Scientist: How does a nanobody grip a site made largely of β-strands, where exposed backbone and greasy side chains lie beside charged ones? The target is a carboxypeptidase regulatory-like domain-containing protein from Candidatus Kaiserbacteria.

Target sequence: MSPIRYKPLLLPRLVKIGAISTALLLSVWYVGFQARFIIEGPRVVLSPEPAVVYKDRVVTLNGTATNITALSINGRPIATDPEGNFSEPVVLENGYTIMSIDARDRYGRAVHIERPLVFMPDDSSATGELSLSK

Starting nanobody, numbered sequentially along the chain: QVQLVESGGGSVQAGGSLRLSCAASGSIYSIVAMGWYRQAPGKQRELVAAILSDGTTVYADFVKGRFTISRDNAKNTVYLQMNSLKPEDTAVYYCKADVRRRPYDRHGYDYWGQGTQVTVSS

The two are predicted to dock like this:
């Protein structure tokens, strides 16, 4: 009496070991792939870089902020577009101001950027109200 | 606490010179910027000169060439050498500093001196 030919699982232990090993490798890959978002910190780049001296009281700061949940300029929350771009007008006082840009990611990691900005009107012609007729 | 002490003000005849000093003292980790402002009676306070942490100097157009700002980092002191003084330079001169008090401070804080009078007579 010849034994019934066993299906290709004659070594089911090897198939089980292979399946477990594959599942472990996929799990490690999935965890590693997800962990890279944790490894990448928040990033803020000003583009273009602001000048040091301005003749206009209102200066627009432009840049990109990626991997963030919060972004602020001098403590004031600002928003980005879906691609991470921001464009924020700031009003300078006569003289120098240190602009602080702060961002945080979902894990509380932060990036901090400071830029000195100096507003010096050409002449003390800013003695009256802003010429709204212009 | 951080304190700014101004000195060197006073009265001088037109064409004369004065040297203002502003010493910062207290809990100072680093100074981001220091500068001089002035306010004449009936006018708004205006920047005269500033020196940034990288050594960059900035001068208002009305004082360029007559005044020189400098800094002694060892003493946390800024100087304003004022030459060829004019009666129009008569004002109270204020020192301003943007100071970090701790290494882990995320930004500096602005401190002002009490002001020193400069009077230029013709």
């Amino acid at each position: 009496m010849s034994p019934i030919r066993y299906k290709p699982l004659l070594l089911p232990r090897l198939v089980k070991i292979g399946a477990i090993s594959t599942a472990l490798l996929l799990s490690v890959w999935y965890v590693g792939f997800q962990a890279r978002f944790i490894i990448e910190g928040p990033r803020v780049v000003l583009s273009p870089e602001p000048a040091v001296v301005y003749k206009d009281r209102v200066v627009t700061l432009n840049g990109t902020a990626t991997n963030i949940t919060a972004l602020s300029i001098n403590g004031r929350p600002i928003a980005t577009d879906p691609e991470g771009n921001f464009s924020e007008p700031v009003v300078l006082e006569n003289g120098y101001t240190i602009m602080s840009i702060d961002a945080r990611d979902r894990y509380g990691r932060a990036v901090h950027i400071e830029r000195p900005l100096v507003f010096m009107p050409d002449d003390s012609s800013a003695t009256g109200e802003l010429s709204l007729s212009k | 606490q951080v304190q700014l002490v101004e000195s060197g003000g006073g009265s001088v005849q037109a064409g004369g010179s004065l040297r203002l000093s502003c010493a910062a003292s207290g809990s100072i980790y680093s100074i981001v910027a220091m500068g001089w402002y002035r306010q004449a009676p009936g006018k708004q306070r205006e920047l005269v000169a500033a020196i940034l942490s990288d050594g960059t100097t900035v001068y208002a157009d009305f004082v360029k060439g007559r005044f020189t700002i400098s800094r002694d980092n060892a003493k946390n002191t800024v100087y304003l050498q004022m030459n060829s003084l004019k009666p129009e330079d008569t004002a109270v001169y204020y020192c301003k500093a943007d100071v970090r008090r701790r290494p882990y401070d995320r930004h500096g804080y602005d401190y002002w001196g009490q002001g020193t009078q400069v009077t230029v007579s013709s």

Colleague: It has to suit both chemistries. The target presents Tyr96, Ile98, Pro116 and Val118 alongside acidic Asp102 and Glu114. Nothing here has been made or assayed; all structures and binding effects are predictions. Each mutant is compared with the parent, the best design up to that point.

Scientist: In CDR3, Arg106 forms a salt bridge with target Asp102 and a backbone hydrogen bond to target His112. What does Arg106→Pro do?

Colleague: It scores level with the parent and isn't kept. The bridge goes, but the backbone bond stays and binder Asp98 gains a hydrogen bond to target Tyr96. The bridge seems dispensable.

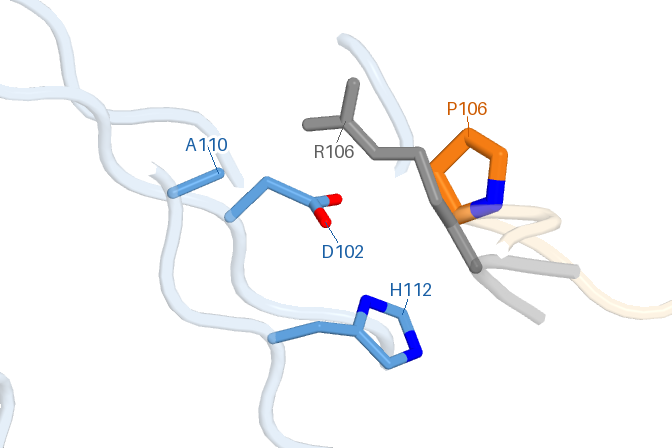
Arg106→Pro near target Asp102 and His112, with the old side chain gray, the new one orange and target residues blue. These views use one predicted model apiece and draw its polar contacts as dashes; the text counts only contacts that most of the models share.

Scientist: That Asp98, also in CDR3, rests against target Ile98. What about Asp98→Asn?

Colleague: A predicted gain, making this mutant the parent. Asn only grazes target Tyr96 and Ile98, so the benefit may come from removing a charge beside hydrophobic side chains.

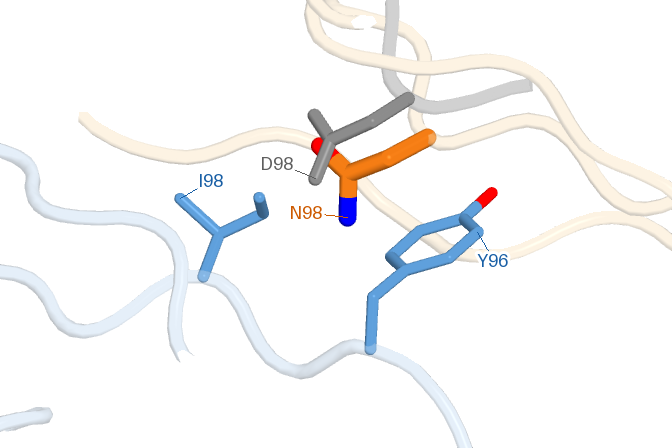
Asp98→Asn with target Tyr96 and Ile98.

Scientist: CDR2's Leu52 lies against target Pro116. How does Leu52→Arg fare?

Colleague: It is predicted to diminish binding sharply, and no reliable complex emerges. A long, charged side chain probably suits that nonpolar ring poorly.

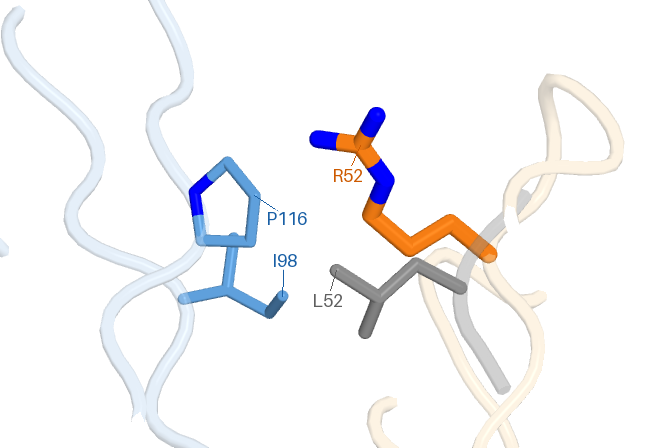
Leu52→Arg with target Ile98 and Pro116.

Scientist: And Arg100→Leu, at the CDR3 residue that pairs with target Glu114?

Colleague: That is expected to reduce affinity. Leu finds no lasting contact with the target, and Glu114 loses its positive partner, the likely cost.

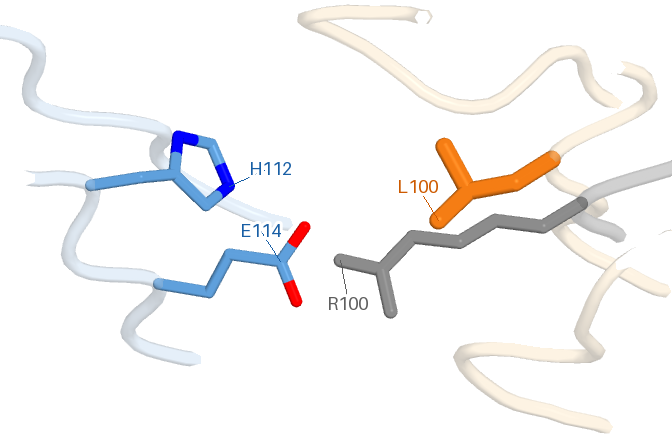
Arg100→Leu with target His112 and Glu114.

Scientist: Lys96 in CDR3 nestles against target Tyr96 and hydrogen-bonds with it, backbone included. What happens with Lys96→Gly?

Colleague: A large predicted loss, with no dependable binding geometry. Gly removes the side-chain contact and may loosen the backbone too.

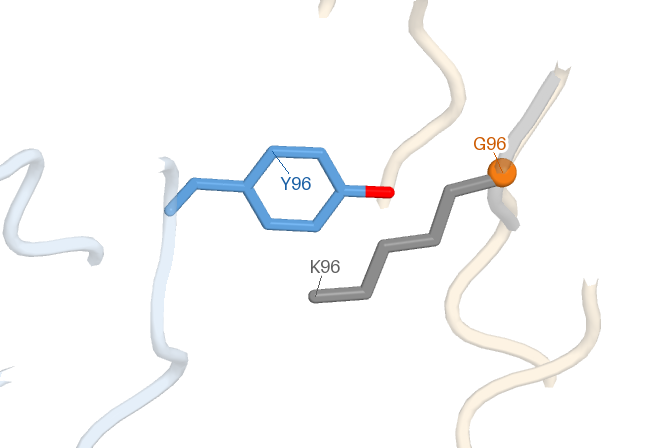
Lys96→Gly, overlaid on the parent's pose, with target Tyr96.

Scientist: Ala33 in CDR1 touches the same tyrosine. What about Ala33→Phe?

Colleague: The mutant scores far below the parent and can't be placed with confidence. There is probably no room for another ring.

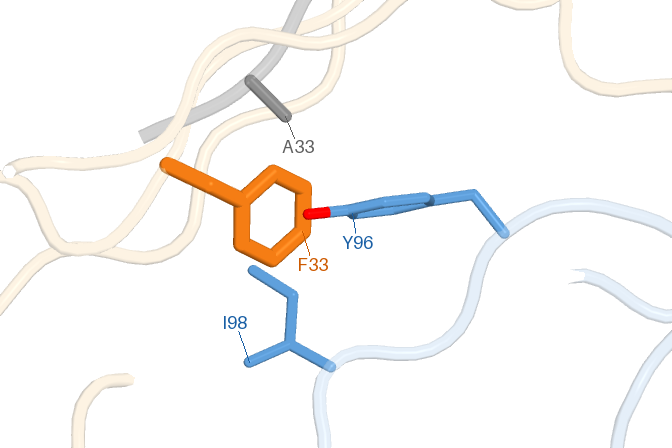
Ala33→Phe with target Tyr96 and Ile98.

Scientist: Back at Lys96, with its packing and hydrogen bonds to target Tyr96, what does Lys96→Val give?

Colleague: It is computed to be strongly unfavorable, leaving the pose uncertain. Since neither Gly nor Val substitutes, Lys's reach or charge probably matters.

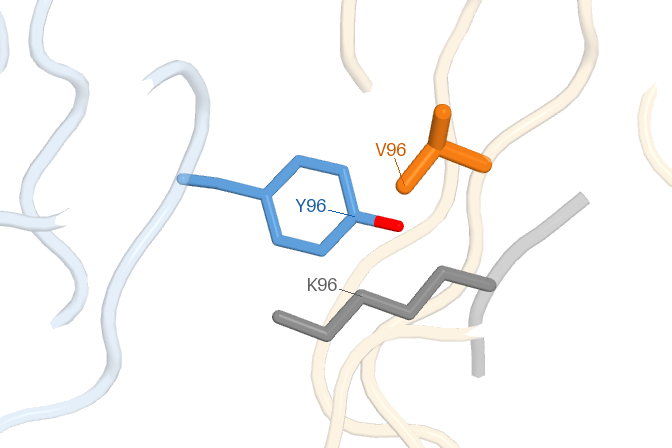
Lys96→Val with target Tyr96.

Scientist: Arg106 still bonds to target Asp102 and His112, and sits near the like charge of target Arg104. How about Arg106→His?

Colleague: Predicted binding is essentially unchanged, so Arg stays. His merely brushes those residues and target Ser100, while binder Val32 gains contact with target Glu114. Relief from repulsion may offset the lost bonds.

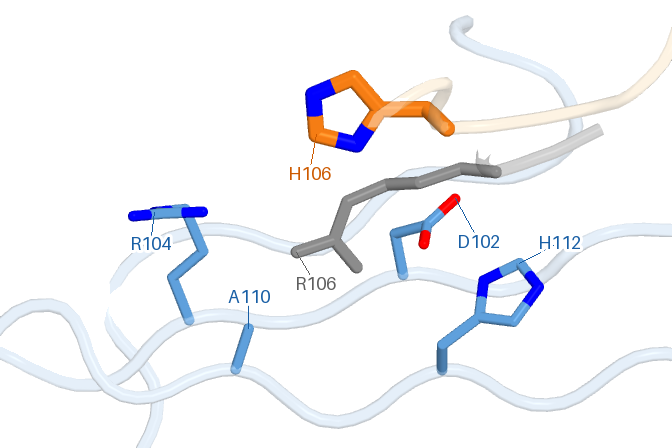
Arg106→His with target Asp102, Arg104 and His112.

Scientist: Val32 in CDR1 leans on target Ile98. What comes of Val32→Lys?

Colleague: It is predicted to boost binding and joins Asn98 in the parent. Lys keeps the Ile98 contact and takes over the Glu114 salt bridge from binder Arg100. Framework Leu47 also gains a backbone hydrogen bond to target Asn94. Lys plausibly suits this boundary by offering a hydrocarbon stem to Ile98 and a charged tip to Glu114.

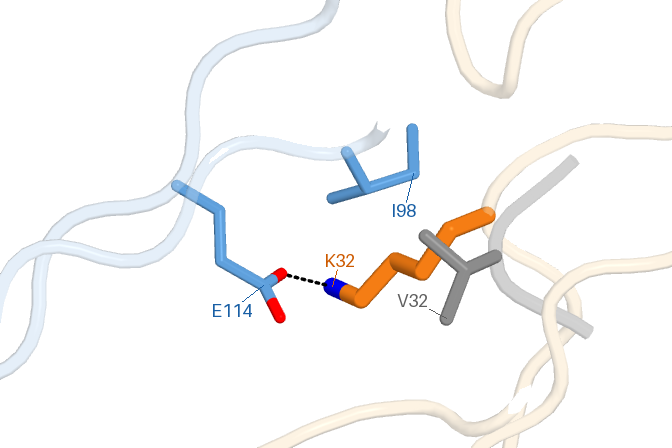
Val32→Lys with target Ile98 and Glu114.

Scientist: CDR2's Tyr59 just skims target Met120. And Tyr59→Met?

Colleague: It scores about the same and isn't adopted. Met is equally marginal there, so it probably has little to contribute.

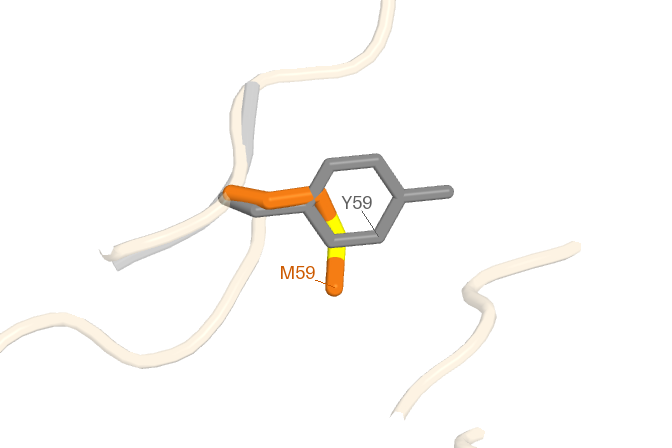
Tyr59→Met, with no target residue near enough to draw.

Scientist: Binder Asn98 now sits against target Ile98. What does Asn98→Leu do?

Colleague: That gives a predicted loss, although Leu contacts target Tyr96, Thr97 and Ile98. Binder Gly35 and Leu47 gain contacts with Tyr96, and Arg100 regains its bridge. However, hydrogen bonds disappear between binder Leu47 and target Asn94, and between binder His107 and target Ser100. Leu may shift the fit at a cost that extra packing doesn't repay.

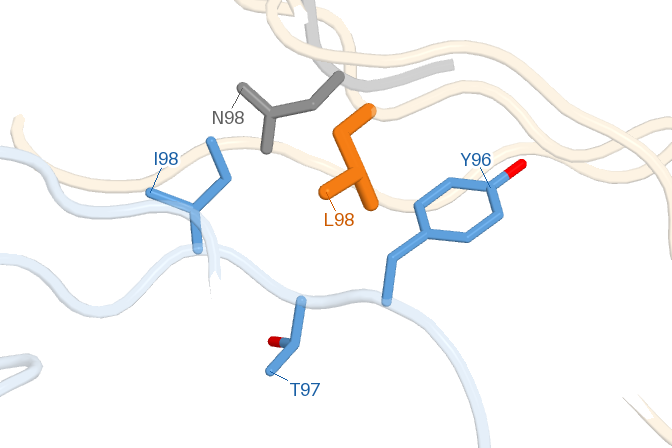
Asn98→Leu with target Tyr96, Thr97 and Ile98.

Scientist: Ala50 in CDR2 also meets target Tyr96. What about Ala50→Met?

Colleague: There is no real predicted change, so Ala remains. Met keeps the tyrosine contact and binder Leu47 adds one, but the same hydrogen bonds to target Asn94 and Ser100 vanish. The changes may cancel.

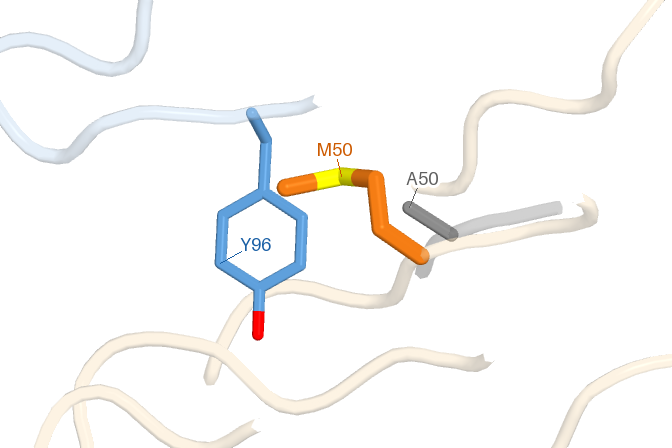
Ala50→Met with target Tyr96.

Scientist: Returning to Ala33, against target Tyr96, how does Ala33→Glu do?

Colleague: It is expected to reduce affinity greatly, and no convincing arrangement is found. Together with Phe, this suggests a size limit, and burying a charge could add to the penalty.

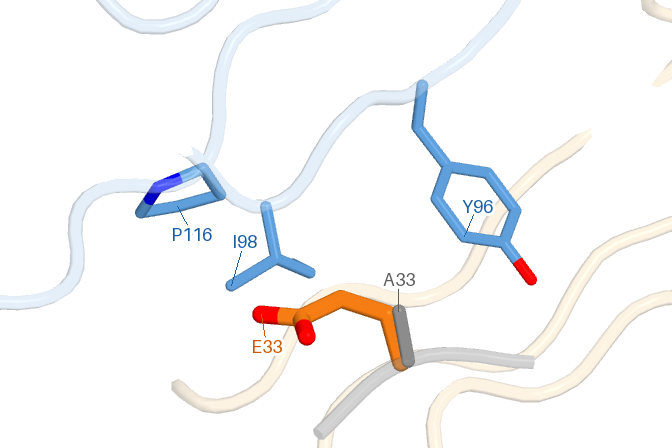
Ala33→Glu, overlaid on the parent's pose, with target Tyr96, Ile98 and Pro116.

Scientist: Gly35 in CDR1 has only glancing contact with target Tyr96. And Gly35→Phe?

Colleague: A steep predicted loss, without a trustworthy pose. Gly's lack of a side chain probably leaves space that the tyrosine needs.

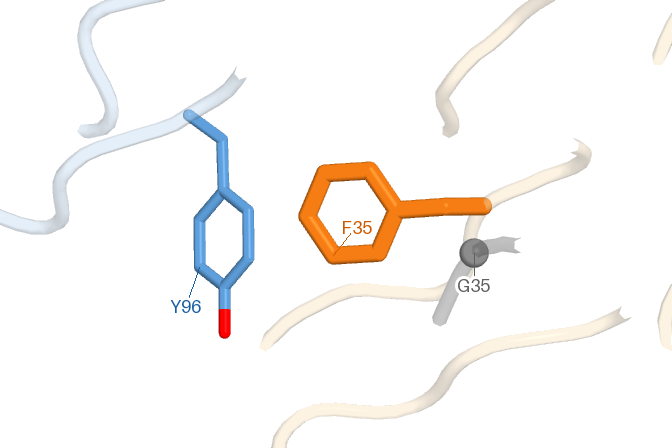
Gly35→Phe with target Tyr96.

Scientist: Arg106 retains its bridge to target Asp102 and backbone bond to target His112. What does Arg106→Pro do in the present parent?

Colleague: Here it is computed to be favorable and is carried forward. Pro keeps the backbone bond and presses against His112. Binder His107 trades its hydrogen bond to target Ser100 for one to Asp102, which it also rests against, and binder Lys32 settles onto target Glu114. Pro may steady the loop. Its earlier neutral result suggests that it depends on Asn98, Lys32 or both.

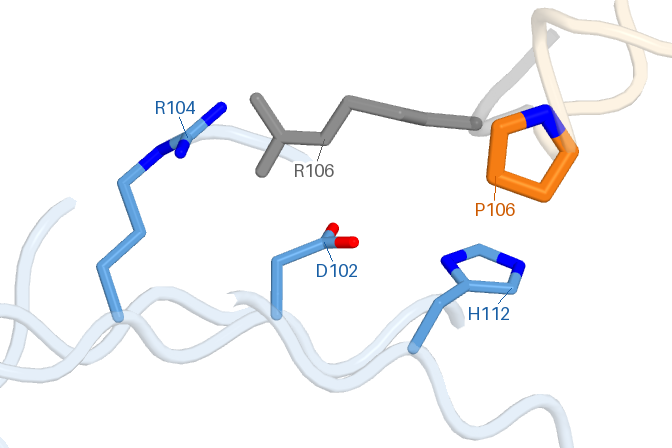
Arg106→Pro with target Asp102, Arg104 and His112.

Scientist: What about Tyr59→His, at that faint contact with target Met120?

Colleague: It scores on a par with the parent, which keeps Tyr. His only brushes target Met120 and Ser131, consistent with a peripheral position.

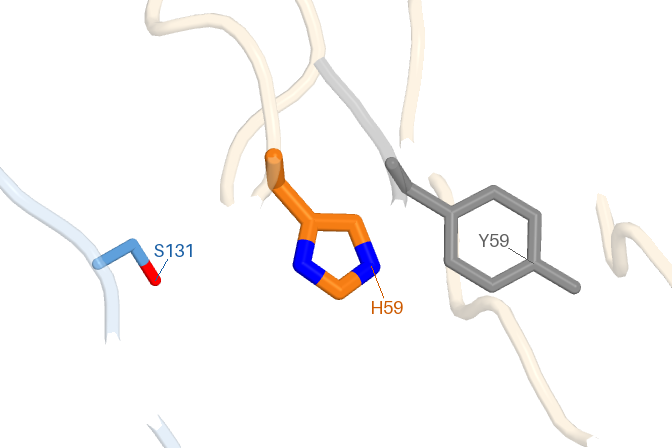
Tyr59→His with target Ser131.

Scientist: Which design comes out best overall?

Colleague: The one carrying Val32→Lys, Asp98→Asn and Arg106→Pro. It scores far above the starting nanobody, with a confidently predicted interface.

Final sequence: QVQLVESGGGSVQAGGSLRLSCAASGSIYSIKAMGWYRQAPGKQRELVAAILSDGTTVYADFVKGRFTISRDNAKNTVYLQMNSLKPEDTAVYYCKANVRRRPYDPHGYDYWGQGTQVTVSS

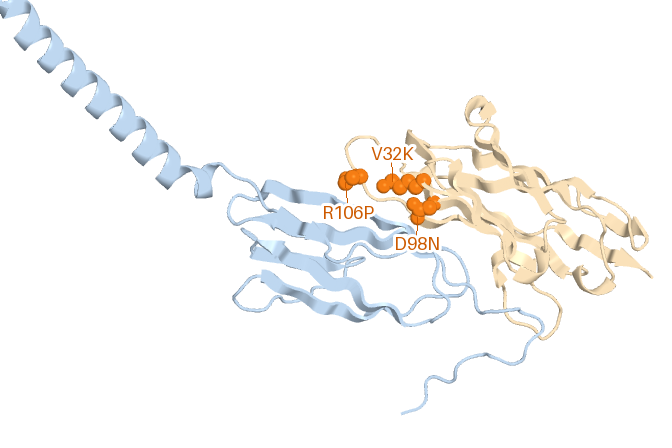
The whole final complex, with the target pale blue, the binder pale orange and side chains that differ from the start as orange spheres.

Scientist: So what does this target want from a binder?

Colleague: The predictions favor a close fit around target Tyr96: binder Tyr37 and Lys96 hydrogen-bonding to its backbone, with small Ala33 and Gly35 leaving it room. Binder Leu47, Leu52 and Val58 cover the nonpolar surface of target Gly95, Pro116, Val118 and Met120, while binder Asp61 pairs with target Lys55, though these contacts are unvaried apart from Leu52.

They also favor a positive partner for target Glu114, best supplied here by Lys32, and neutral, polar Asn at binder position 98. In that setting, Pro106 suits target His112, with binder His107 engaging target Asp102. Binder positions 50 and 59 look more tolerant. The changes to avoid are bulk at binder positions 33 and 35, charge at 33 or 52, Leu at 98, shortening Lys96, and leaving target Glu114 unpaired.